Reading the interface of a minibinder against an ArsR family regulator

The target was an ArsR family transcriptional regulator from Myxococcales, or possibly one domain of it: MAARNTQAALTARQFQAVAKALSDPRRMALLESIGSQREYSCQKLCSEAGVTKGTVSHHVRELMRAGLIEERKEGQYAFYEVRREVLAAYAAELMRRVARVG

The starting binder was a helical protein of 92 residues: DKEKKELFKHFFYIFARLARILMRGLDPKEAEAYRAIMSNVLSEFKKKFRKEFASNKKLSELFEEFKEAFENDRSGEELDKIEEKLDKELDQ

The site was largely helical. One stretch of the target presented Met28, Leu31 and Glu32, followed by Ser36 and the loop residue Arg38. Another ran from Arg84 and Glu85 along a mostly nonpolar surface of Leu87, Ala88, Tyr90, Ala91, Leu94, Met95, Val98 and Ala99. The binder covered both with its first two helices and the loop between them.

All structures and outcomes here were computed, and none was measured in a laboratory. Each variant was built from, and compared with, the best design so far, called the incumbent. Changes always refer to binder residues.

The first variant changed Arg24 to Ser in the loop, where arginine touched target Ser36 and hydrogen bonded through its backbone to target Arg84. Predicted affinity was about the same, and the starting design stayed. Serine preserved both contacts, suggesting that the long, charged side chain was dispensable.

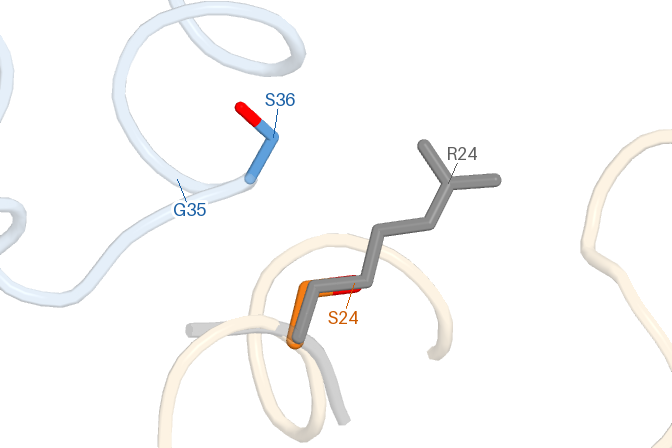
Arg24 to Ser beside target Gly35 and Ser36, with the old side chain gray, the new one orange and target residues blue. Here and below, any dashes link polar atoms that lie close in one sampled model; the discussion ignores those that don't recur across predictions.

Next came Glu64 to Asp in the third helix and Asp80 to Asn in the fourth, neither position having a steady target contact. The score hardly moved. Both replacements stayed clear of the target, as might be expected of conservative changes away from the interface.

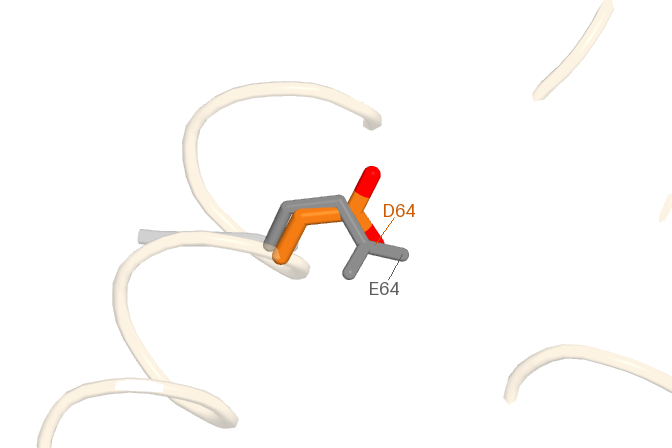
Glu64 to Asp, with no target residue close enough to draw.

Arg17 to Lys altered a first-helix residue that lay against target Met28. Predicted binding was essentially unchanged. Lysine kept that contact and added a salt bridge to target Glu32, but the extra pairing did not displace the incumbent.

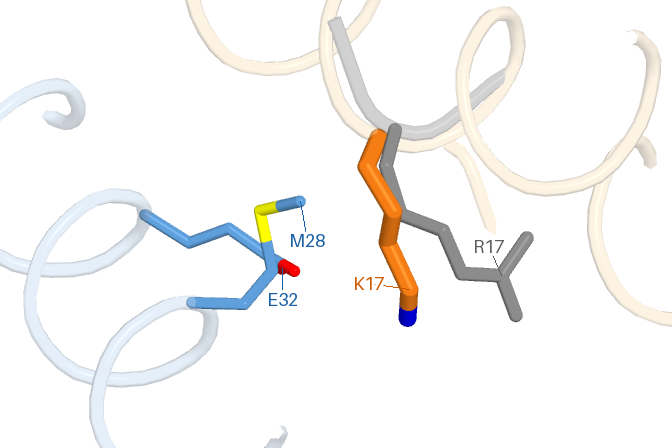
Arg17 to Lys near target Met28 and Glu32.

Gly25 to Ala was paired with Tyr34 to Phe. The loop glycine made a backbone-to-backbone hydrogen bond with target Arg38. The tyrosine, in the second helix, rested on target Arg84, Glu85 and Ala88 and hydrogen bonded to the Glu85 backbone. Predicted affinity was far lower, and the binder could not be placed reliably. Alanine may have strained the turn, and phenylalanine lacks the bonding hydroxyl, but this pair could not separate the two effects.

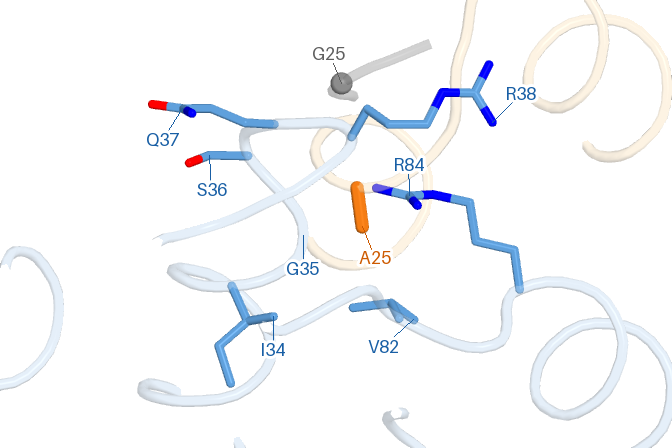
Gly25 to Ala, laid onto the incumbent's pose, near target Ser36, Gln37, Arg38 and Arg84.

Another variant combined Arg17 to Met with Ile21 to Thr. Arg17 touched target Met28, while Ile21 nestled among target Leu31, Glu32, Val82 and Leu87, with a backbone hydrogen bond to Arg84. The pair was inferior by the score. Methionine reached target Leu22, Met28 and Glu32, and threonine kept all of isoleucine's partners except Glu32. A smaller, polar residue in a greasy hollow could explain the loss, as could removing a positive charge near Glu32.

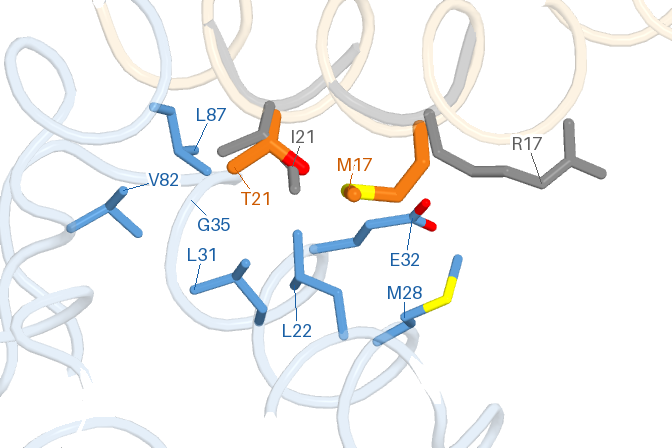
Ile21 to Thr and Arg17 to Met among target Met28, Leu31, Glu32, Val82 and Leu87.

Arg17 to Lys was then tried with Glu44 to Gln. The arginine lay against target Met28, and the glutamate, in the second helix, only grazed target Met95. Predicted binding was stronger, and this variant became the incumbent, carrying both changes forward. Lys17 touched Met28 and formed a salt bridge with Glu32, Gln44 settled against Met95, and binder Lys48 gained a hydrogen bond to the backbone of target Val101. Since Lys17 alone had been neutral, the gain probably came from Gln44 or from the combination. An uncharged amide may sit beside methionine more easily than a carboxylate does.

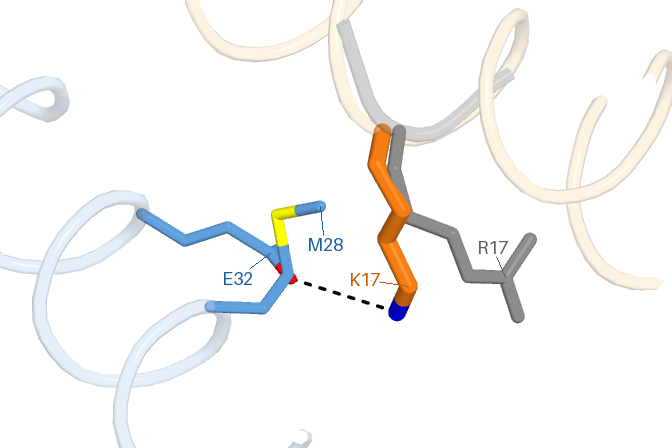
Arg17 to Lys beside target Met28 and Glu32.

Leu26 to Ala and Gln44 to Val shortened two residues, which had rested on target Arg84 and Met95, respectively. Together they were expected to hurt. Valine still met Met95, but alanine scarcely reached Arg84, and binder Gly25 and Glu30 both lost their bonds to target Arg38. Leucine may have braced the loop, although neither change was tested alone.

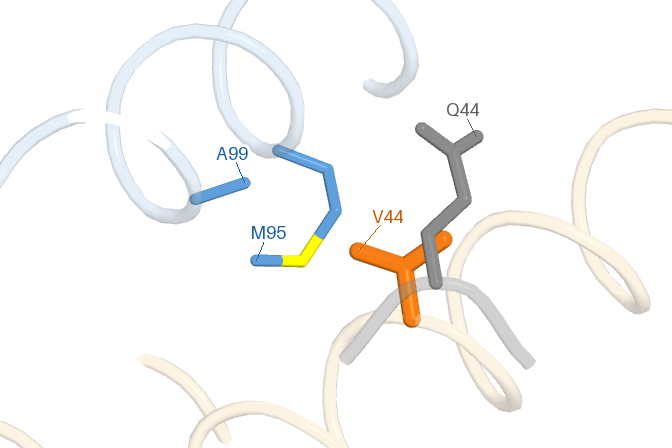
Gln44 to Val near target Met95 and Ala99.

Glu30 to Gln came with Gln44 to Ser, both in the second helix. Glu30 had formed a salt bridge with target Arg38, and Gln44 had touched Met95. Predicted affinity fell sharply. Serine maintained contact with Met95, whereas Gln30 only brushed Arg38. The lost charge pair was a plausible cause, but the smaller residue at 44 may have contributed.

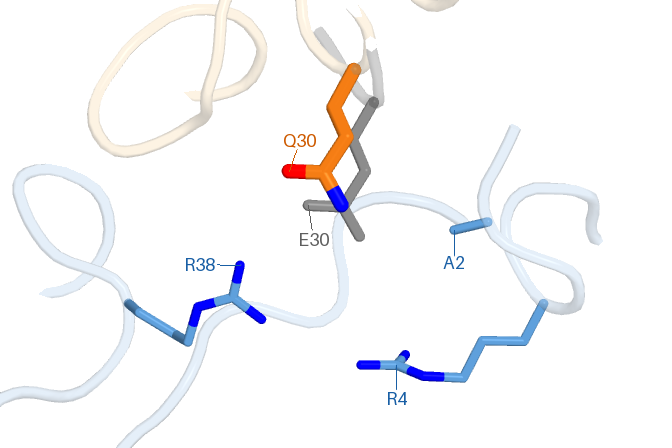
Glu30 to Gln near target Ala2, Arg4 and Arg38.

Tyr13 to Ser removed a first-helix ring that made only a glancing contact with target Met28. Predicted binding was much weaker. Serine had no steady target contact, and binder Lys17 lost its salt bridge to target Glu32. The ring, one helical turn from that lysine, may have positioned it or supported the helix, a role its own slight contact would not reveal.

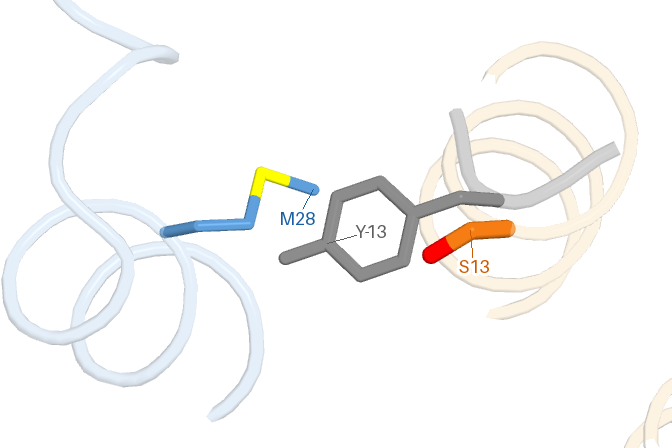
Tyr13 to Ser near target Met28.

The binder's own Glu32 was changed to Gln, along with Glu64 to Asp. Neither residue had a steady partner on the target. This variant scored below the incumbent. The new residues made no steady contacts either, and the interface offered no explanation for the decline.

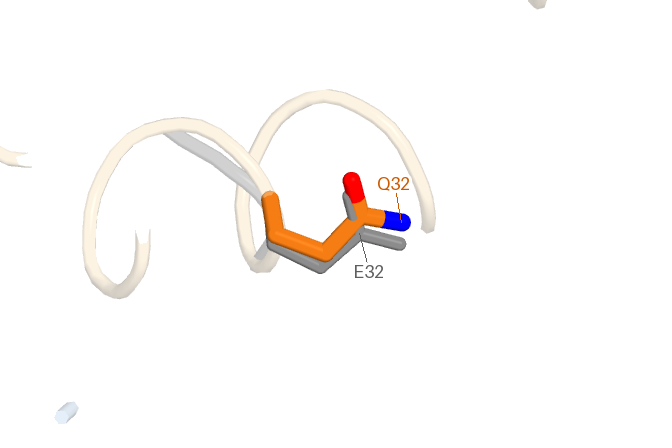
Binder Glu32 to Gln, with no target residue within drawing range.

Tyr34 to Phe was then made alone, at the ring that covered target Arg84, Glu85 and Ala88 and bonded to the Glu85 backbone. Predicted affinity was far lower. Phenylalanine touched the same residues but could not make the hydrogen bond. The bond from binder Gly25 to target Arg38 also vanished, as did contacts from binder Leu22 and Ile37 to target Ala88. The hydroxyl apparently anchored the surrounding region, and its removal could have sufficed to explain the earlier result with Ala25.

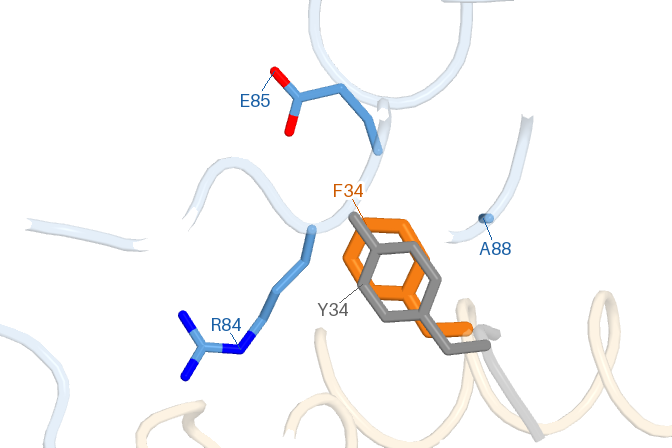
Tyr34 to Phe against target Arg84, Glu85 and Ala88.

Leu18 to Tyr enlarged a first-helix residue that leaned on target Leu87. The change was expected to hurt badly. Tyrosine reached both Leu87 and Met28, but binder Ile37 lost target Ala88, and binder Val41 lost Ala91 and Met95. A bulky ring with a polar tip may have fitted poorly here and shifted the second helix.

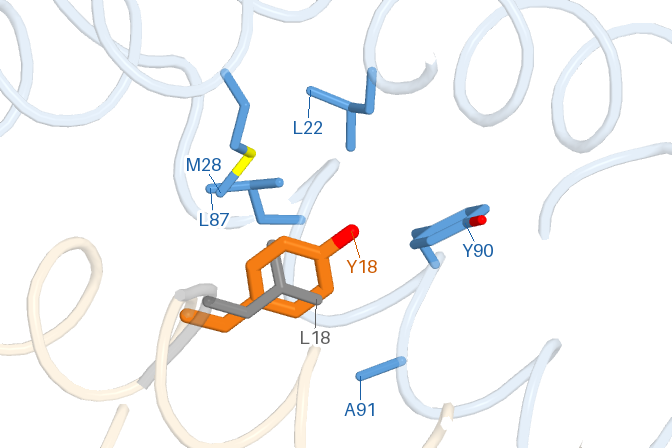
Leu18 to Tyr among target Met28, Leu87, Tyr90 and Ala91.

Leu18 to Phe was combined with Arg24 to Gln, replacing the leucine on target Leu87 and the arginine whose backbone bonded to Arg84. The result was level with the incumbent, which stayed. Phenylalanine touched target Leu22, Leu87 and Tyr90, while glutamine kept the backbone bond and met Ser36. Some second-helix contacts slipped here too, so tyrosine's penalty probably owed more to its hydroxyl than to its ring, though the accompanying change blurred the comparison.

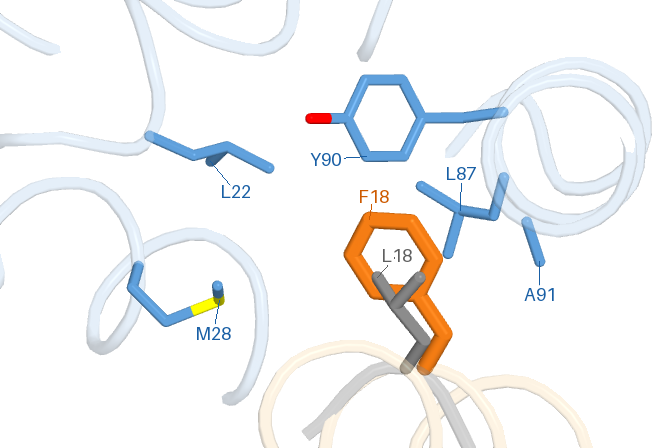
Leu18 to Phe among target Leu22, Leu87 and Tyr90.

Ile14 to Val was tested with Lys48 to Arg. Ile14, in the first helix, lightly touched target Met28, Tyr90 and Leu94. Lys48, in the second, lay on target Ala99 and hydrogen bonded to the backbones of Ala99 and Val101. Predicted binding weakened. Valine nevertheless sat against Tyr90 and Leu94, and arginine kept both bonds while adding Met95, so the contacts did not account for the loss.

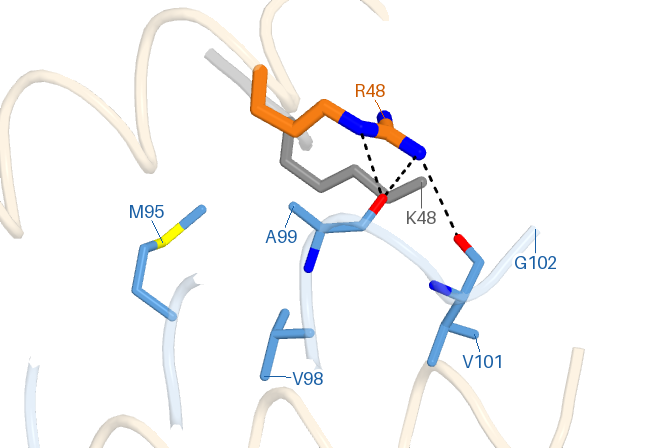
Lys48 to Arg near target Met95, Ala99 and Val101.

Lys17 to Leu replaced the residue that touched target Met28 and formed a salt bridge with Glu32. By the score, it was far inferior. Leucine touched both residues but offered no charge, and a new bridge from binder Arg24 to target Glu32 did not compensate. Together with the arginine, lysine and methionine variants, this suggested that position 17 benefited from a positive charge.

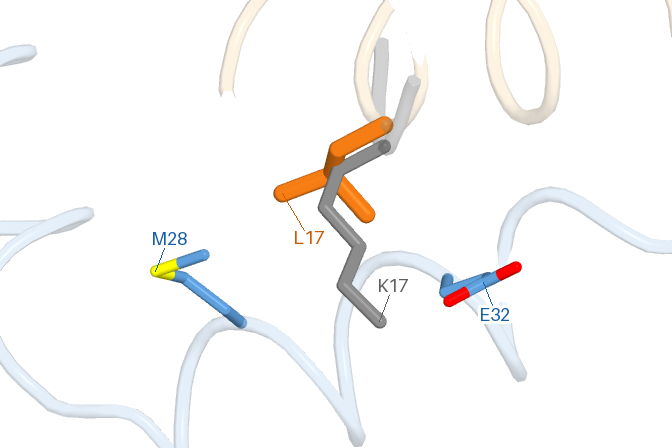
Lys17 to Leu beside target Met28 and Glu32.

Leu18 to Lys and Arg20 to Leu altered a residue resting on target Leu87 and a first-helix neighbour that formed a salt bridge with target Glu32. Predicted affinity dropped steeply, and no dependable bound arrangement emerged. Putting a charge against nonpolar surface and removing a salt bridge were both plausible causes.

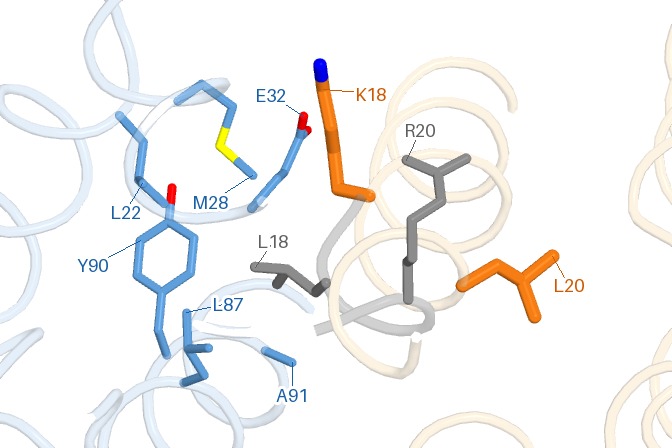
Leu18 to Lys and Arg20 to Leu near target Glu32, Leu87 and Tyr90.

Arg24 to Glu reversed the charge of the loop residue whose backbone bonded to target Arg84. Predicted binding was weaker. That bond survived, but binder Tyr34 lost its bond to target Glu85, and binder Lys48 its bond to Val101. Because serine and glutamine had been tolerated, the likely problem was the added negative charge, perhaps repelled by target Glu32.

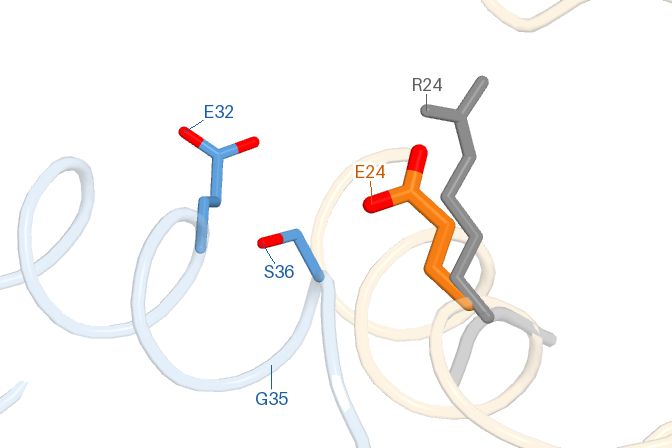
Arg24 to Glu near target Glu32, Gly35 and Ser36.

Phe11 to Tyr added a hydroxyl to a first-helix ring that just skimmed target Met95. Predicted affinity was higher, and the variant became the incumbent. Tyrosine lay against target Leu94 and Val98, and binder Phe15 gained contacts with Ala91, Leu94 and Met95, although binder Leu7 lost Val98 and Val41 lost Ala91. No hydrogen bond from the new hydroxyl to the target appeared, so the benefit probably came from reseating the two rings.

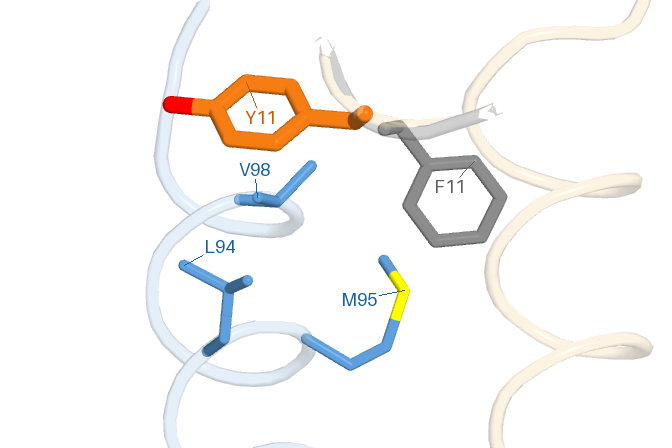
Phe11 to Tyr beside target Leu94, Met95 and Val98.

That variant was the best overall. It carried Phe11 to Tyr, Arg17 to Lys and Glu44 to Gln, had a confidently modelled interface, and was far superior to the start by the score.

Its sequence was: DKEKKELFKHYFYIFAKLARILMRGLDPKEAEAYRAIMSNVLSQFKKKFRKEFASNKKLSELFEEFKEAFENDRSGEELDKIEEKLDKELDQ

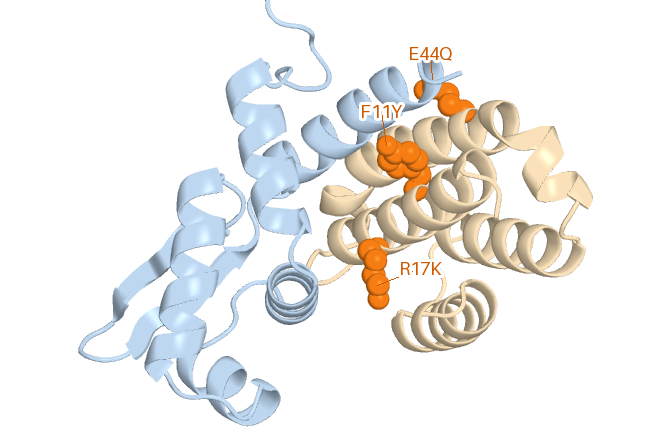
The final complex, with the target pale blue, the binder pale orange and side chains that differ from the start as orange spheres.

The predictions favored nonpolar cover along the target helix from Leu87 to Val98. Binder Tyr11 and Phe15 supplied rings, supported by Leu18, Ile21, Leu22, Met38, Val41, Phe45 and Phe49. Position 18 suited leucine and appeared to tolerate phenylalanine. Beside target Met95, the favored design had uncharged Gln44.

Around that surface, the predictions favored specific polar partners: positive residues at binder 17 and 20 for target Glu32, Glu30 for target Arg38, the Tyr34 hydroxyl for the Glu85 backbone, and Lys48 for the backbones of Ala99 and Val101. Of these, positions 17 and 34 had the clearest support, from single changes. Tyr13 was also worth keeping despite its slight contact.

The changes to avoid, by these predictions, were tyrosine at 18, a negative charge at 24, leucine at 17, and the loss of either the Tyr13 ring or the Tyr34 hydroxyl. Lysine at 18, threonine at 21 and alanine at 25 or 26 were suspect, though each was tried only in a pair. One possible liability remained untested: binder Glu83 sat close to the like charge of target Glu32.